Researcher: The target is a copper-binding protein from Burkholderiales, possibly a single domain of it: MPTAAAAAAATEPARNSLPWAEAEVRRVDAAAGKISLKHGDIKNLDMPPMTMVFQLRDKALLGNLKAGDRVRFTADKVNGSYTVVDIQPLP

The starting design is an antibody Fv: VH: EVQLVESGGGLVQPGGSLRLSCAASGFDEDYDDYHWVRQAPGKGLEWVAGIWVDFDRTYYADSVKGRFTISADTSKNTAYLQMNSLRAEDTAVYYCAREGPDNGQPFAYWGQGTLVTVSS VL: DIQMTQSPSSLSASVGDRVTITCRASQFVDSVFLAWYQQKPGKAPKLLIYGASNLQSGVPSRFSGSGSGTDFTLTISSLQPEDFATYYCQQFHSYPLTFGQGTKVEIK

Predicted structure:
């Protein structure tokens, strides 16, 4: 019984993965690879709620996102720019 | 063409209550925040409270926690500040403010303020 | 909490003078989260500078902002009579959001 739990703990992802934040998409600039998000707290950046433009790590992350969509996302400061690392629609 | 209009200020006794309103017009539905910033006579600006409506998040300065409650009614495009247990030091002009549309603009929009006087 | 301290608290200057106002944060503030406001007597504050150095639309080019980390500066390169006002810095890096105490600029 503890063997299955221990094996699961041994194979779990690192606990220092970037925390999810919530947002509503305000604007998408697909050509520039940028997205404007009305977002809640971003804990790893000590960033409070605000509306802010982010770079996308990869333009493919945009998928079908459009203004008004609710999303969850992760972000980091990459080469001096606040950058969306992952983003997906909220269920 | 955006506008914020505060109302509900007035003279109140210590220990009393007031509710302030901030009516917003001309903003599109992407805006979600309201903030209250106050300024005591002859003093500087003090942020008091903020709300992000869709995130169901509220924030308060320590000086007002437990006494003031910020809320919003999106169907009326209006935010409120319920002020209870008022003290003389709460005497101030209360401004409503909202963040700007551009990256990194905190308070781009301000109302003209409503005066709250707390005096015996 | 991040405290913002402005210097000087007041100053008097002549038309055409270069005026410098400083704002010091008690801890690190990313420049993206630093703003400056102008407030004239009897009026609401007006956003002047955002992101420490970006001029808000309609603000004269004699205003400029600079700085990073804990030290930020607002400069008026050639003071004009209409620049009589109180100037505030503000951080929105973390709650509670905080303003500096203000710098009153008087024209001789």

How does it sit?

Modeller: Every structure and binding outcome here comes from prediction, not measurement. HC and LC mark the binder's heavy and light chains, numbered sequentially along each chain. The HC loops cover target strands around K38 and M50 to V53, and loop residues D41 and P49. The LC meets target M47, P48, M50, K77 and Y82.

Researcher: The first step is LC D30→G, in CDR-L1. The aspartate forms a salt bridge with target K77, and hydrogen-bonds to and rests against target Y82. Does the variant still hold onto the target as well as before?

Modeller: No, it is predicted to hold on far less well. It cannot be placed reliably, but glycine has no side chain, so it presumably gives up both partners.

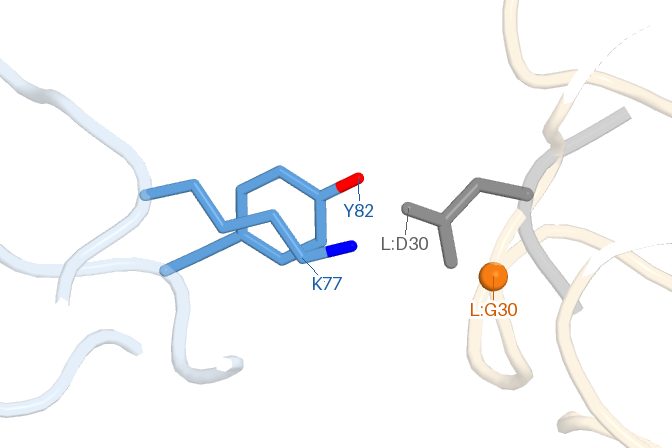
LC D30→G beside target K77 and Y82, with the old side chain gray, the new residue orange and the target's residues blue. Only one of the repeated predictions is pictured each time, with dashes for its possible hydrogen bonds; some don't hold up in repeat predictions, and the text doesn't count them.

Researcher: LC F92, in CDR-L3, lies against target M50. Briefly: LC F92→M and binding?

Modeller: No appreciable predicted effect. Methionine only grazes target P48 and M50, which suggests the ring's packing contributes little. The running best keeps phenylalanine.

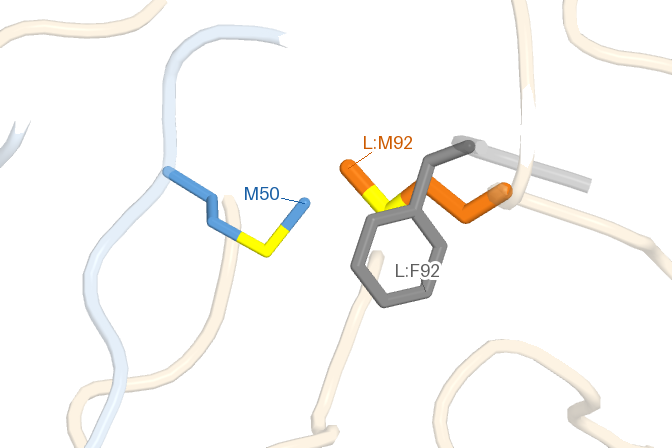
LC F92→M beside target M50.

Researcher: HC F55, in CDR-H2, presses against target E22, A23, K38, H39 and G40. Is binding lost with HC F55→S?

Modeller: Yes, predicted binding declines steeply. No dependable pose emerges, but serine is probably too small and polar to replace the ring across that patch.

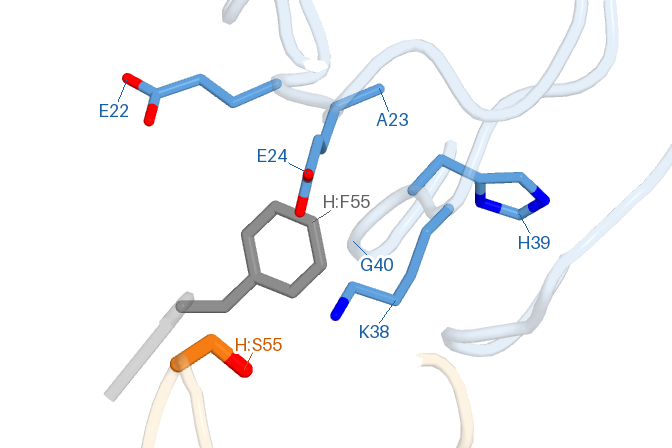
HC F55→S with target E22 to E24 and K38 to G40.

Researcher: HC D30, in CDR-H1, touches target R26, makes a backbone hydrogen bond to target K38 and sits near the like charge of target E24. Tell me if HC D30→N compromises binding.

Modeller: No, modelled binding is intact. Asparagine keeps both contacts and removes the charge with no clear gain, so any repulsion seems minor. The mutation is not carried forward.

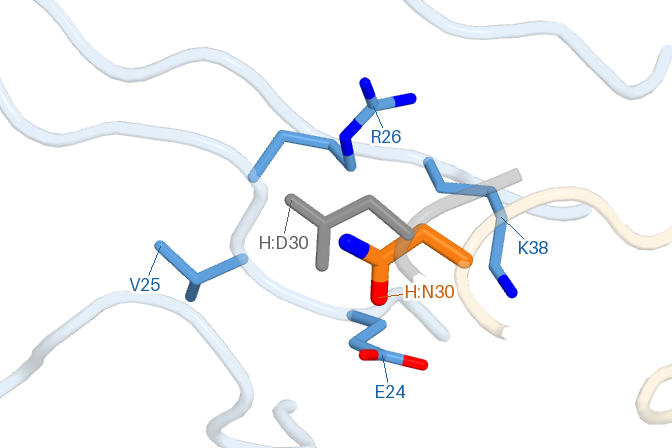
HC D30→N with target E24, V25, R26 and K38.

Researcher: HC F55→D puts an acid in place of the ring spanning target E22, A23 and K38 to G40. Does this variant hold on as well as the running best?

Modeller: No, its predicted hold is much weaker, and its placement is uncertain. Like serine, aspartate lacks the broad nonpolar face, and its charge may also sit badly near target E22.

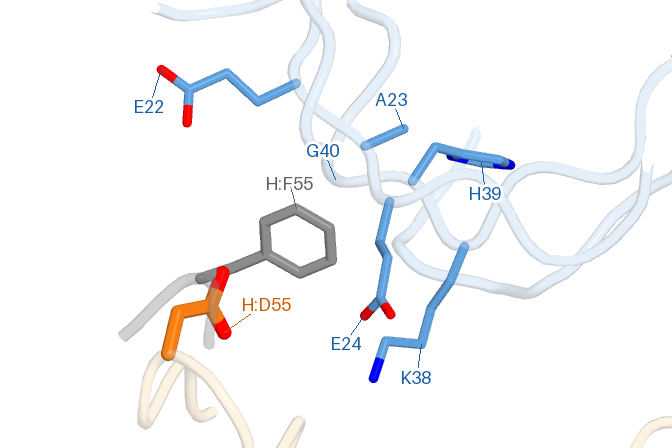
HC F55→D with target E22 to E24 and K38 to G40.

Researcher: LC D30→Q replaces the partner of target K77 and Y82 with an amide. Briefly: what happens to binding?

Modeller: It is severely impaired in the prediction, with no trustworthy pose. Glutamine can hydrogen-bond but is neutral and longer. Together with glycine's result, this suggests the site needs aspartate's charge, its short reach, or both.

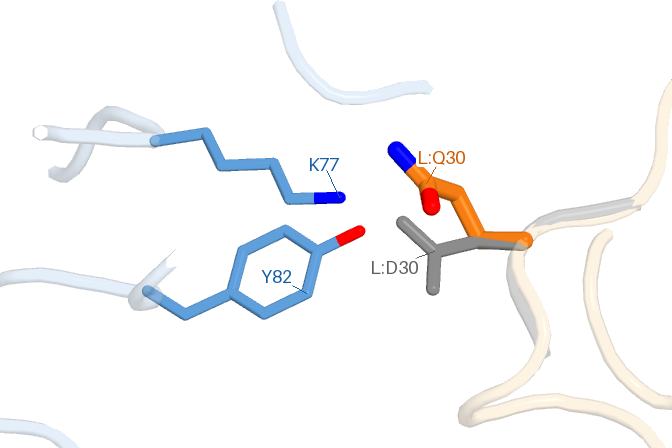
LC D30→Q laid onto the earlier design's pose, beside target K77 and Y82.

Researcher: HC D54, in CDR-H2, forms a salt bridge with target K38 while lying near target E24. Is binding lost with HC D54→K?

Modeller: No, it's predicted to be preserved. Lysine pairs with target E24 and lies near the like charge of target K38, apparently an even trade. HC E99 also gains a hydrogen bond to target T51, and HC D30 no longer sits close to target E24. The running best is unchanged.

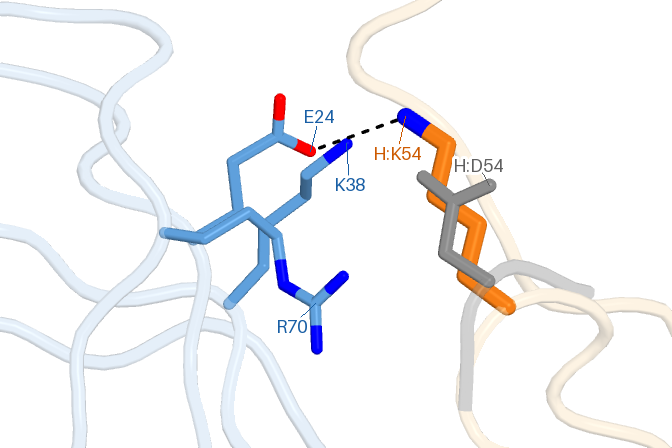
HC D54→K with target E24, K38 and R70.

Researcher: HC G104, in CDR-H3, just brushes target T51. Tell me if HC G104→L compromises binding.

Modeller: Yes, predicted binding is compromised. There are no reliable new contacts to explain why. Leucine may crowd the interface, or the loop may need glycine's backbone freedom.

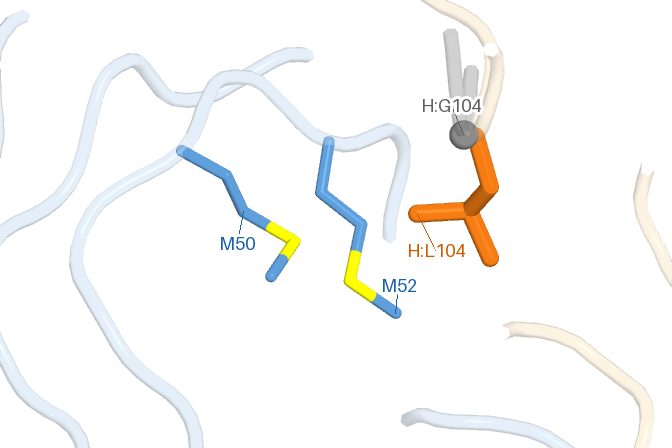
HC G104→L beside target M50 and M52.

Researcher: HC F55→T sets a branched side chain where the ring meets target E22, A23 and K38 to G40. Does the variant still hold on as well?

Modeller: No, it is expected to hold on far less well, and its pose is unresolved. Threonine's methyl group appears no substitute for the ring. Since neutral and acidic replacements all suffer, lost packing is the likeliest shared cause.

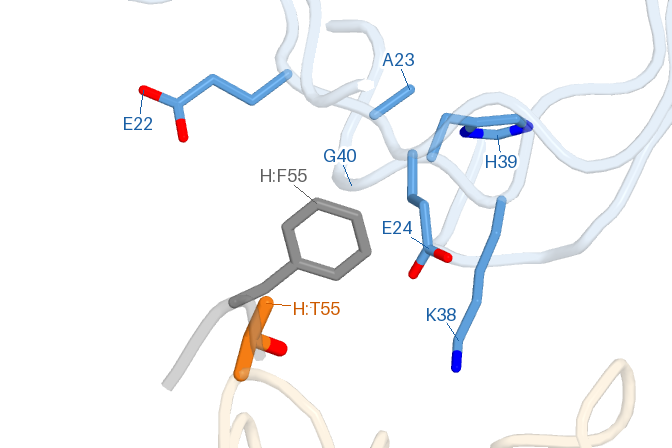
HC F55→T with target E22 to E24 and K38 to G40.

Researcher: HC D54→S removes the charge that pairs with target K38 near target E24. Briefly: its effect on binding?

Modeller: It impairs predicted binding and leaves the pose in doubt. Aspartate and lysine each find an oppositely charged partner here, whereas serine cannot form either salt bridge, which may explain the difference. The starting design remains the running best.

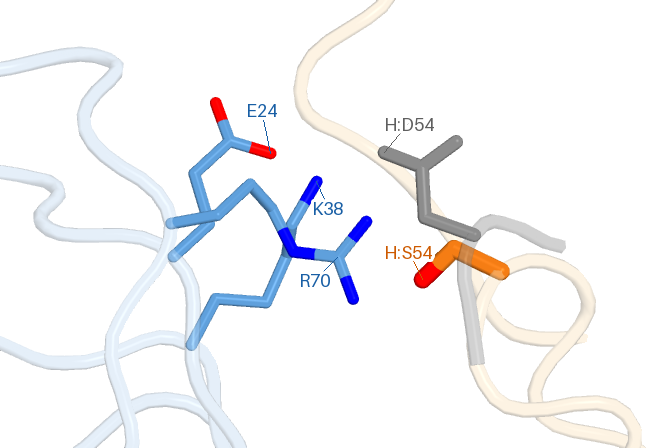
HC D54→S with target E24, K38 and R70.

Researcher: HC E29, in CDR-H1, scarcely reaches target K38. Is binding lost with HC E29→Y?

Modeller: No, predicted binding improves, and this becomes the running best. Tyrosine lies against target R26 and K38, whose long side chains can suit an aromatic ring. Elsewhere, HC D102 gains a salt bridge with target R27, and HC E99 gains packing and a hydrogen bond with target T51. HC D30 leaves target E24 and R26, and HC D54 loses its salt bridge. The benefit may reflect this resettling as well as the ring.

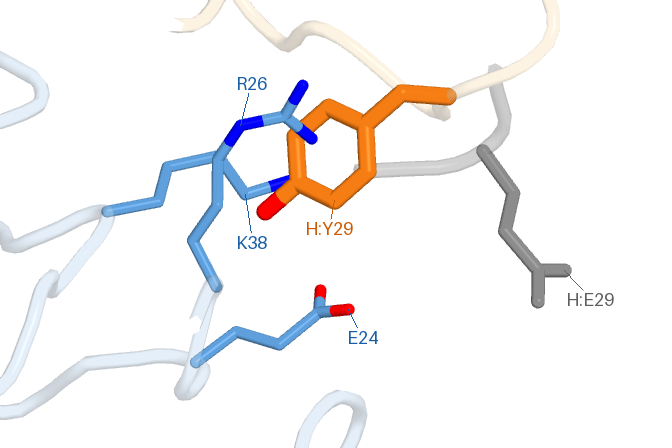
HC E29→Y with target E24, R26 and K38.

Researcher: In this running best, HC N103 of CDR-H3 only skims target M52 and V53. Tell me if HC N103→P compromises binding.

Modeller: It doesn't; it strengthens modelled binding and is carried forward. Proline nestles against target S36, T51, M52 and V53. HC G104 gains a backbone-to-backbone hydrogen bond with target T51, although HC E99 stops packing there. HC Y29 and HC Y31 gain hydrogen bonds to target E24 and R26, respectively. Proline plausibly adds nonpolar contact while steadying the loop against the strand.

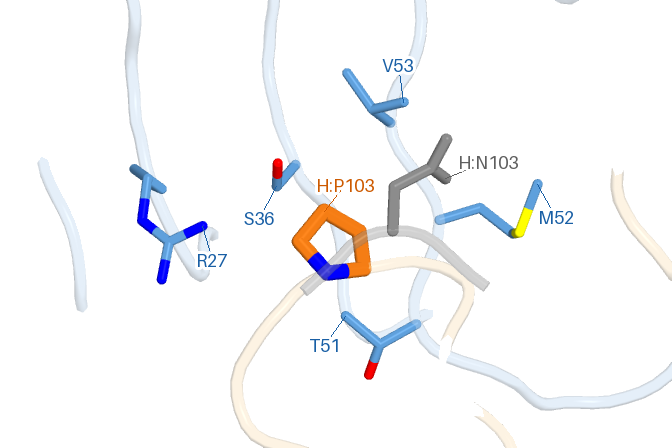
HC N103→P with target R27, S36 and T51 to V53.

Researcher: LC H93, in CDR-L3, makes only glancing contact with target D46 and P48. Does the LC H93→R variant still hold onto the target as well as before?

Modeller: Yes, and even better, the prediction says, so it becomes the running best. Arginine hydrogen-bonds to the backbone of target L45 and D46 and lies along target M47. Its length and donor-rich tip probably reach carbonyls that histidine cannot. The gain comes despite HC E99 losing its hydrogen bond to the backbone of target T51.

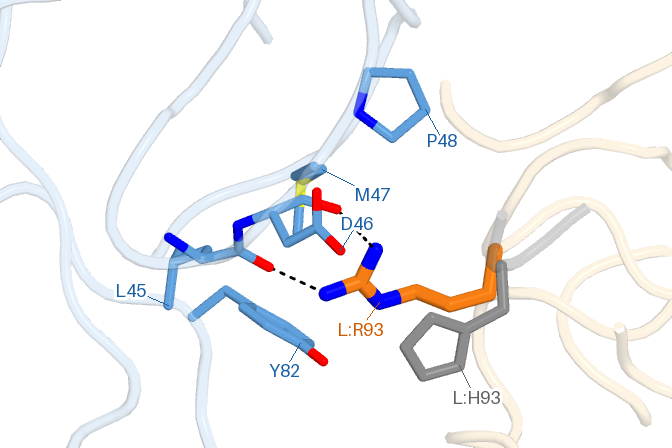
LC H93→R with target L45 to P48 and Y82.

Researcher: HC D102, in CDR-H3, pairs with target R27. Briefly: HC D102→E and binding?

Modeller: Essentially no computed effect. Glutamate keeps the salt bridge, so the pairing seems to tolerate extra length. Aspartate stays.

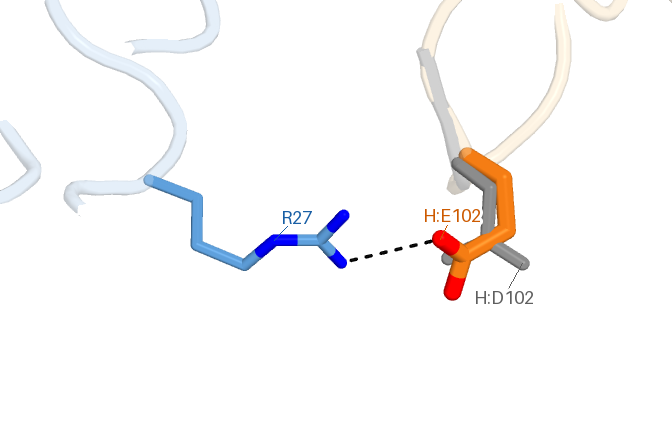
HC D102→E beside target R27.

Researcher: HC D30 now has just its backbone hydrogen bond to target K38. Is binding lost with HC D30→W?

Modeller: No, it's expected to be preserved. Tryptophan keeps that bond and leans on target R26, while HC D54 regains its salt bridge with target K38. These additions bring no clear benefit, so the mutation is not kept. As with asparagine, the backbone seems to matter more than the side chain.

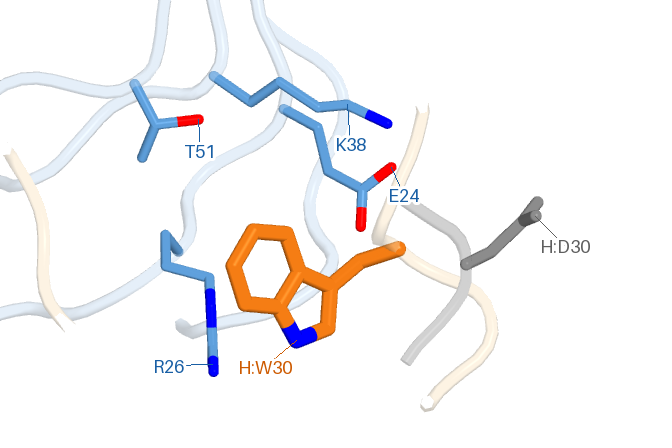
HC D30→W with target E24, R26, K38 and T51.

Researcher: Which design is best overall?

Modeller: The one carrying HC E29→Y + HC N103→P + LC H93→R, predicted to bind far better than the start, with a confidently modelled interface: VH: EVQLVESGGGLVQPGGSLRLSCAASGFDYDYDDYHWVRQAPGKGLEWVAGIWVDFDRTYYADSVKGRFTISADTSKNTAYLQMNSLRAEDTAVYYCAREGPDPGQPFAYWGQGTLVTVSS VL: DIQMTQSPSSLSASVGDRVTITCRASQFVDSVFLAWYQQKPGKAPKLLIYGASNLQSGVPSRFSGSGSGTDFTLTISSLQPEDFATYYCQQFRSYPLTFGQGTKVEIK

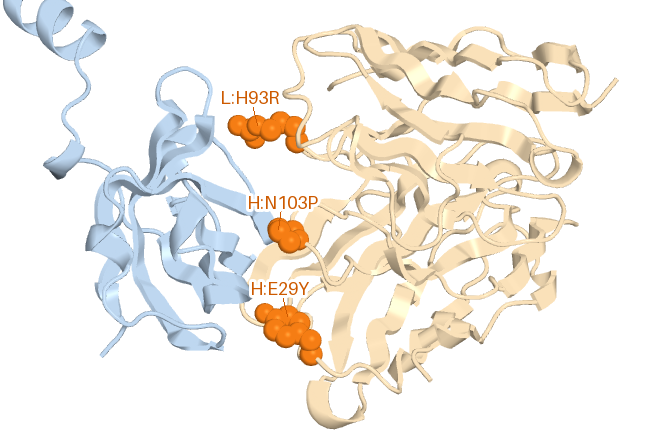
The whole final complex, with the target pale blue, the binder pale orange and side chains that differ from the start as orange spheres.

Researcher: What does this target want from a binder?

Modeller: The predictions favor two anchors: a broad aromatic ring at HC 55 against target K38 to G40, and aspartate at LC 30 for target K77 and Y82. They also favor making marginal contacts snug, with tyrosine at HC 29 against target R26 and K38, proline at HC 103 against target S36 and T51 to V53, and arginine at LC 93 reaching the backbone of target L45 and D46.

Either acid serves at HC 102, and HC 30 and LC 92 tolerate the replacements tried. In the starting design, HC 54 accepts either charge but fares worse with serine. The predictions argue against leucine in place of glycine at HC 104 and, most strongly, against small polar residues at HC 55 or neutral glycine or glutamine at LC 30.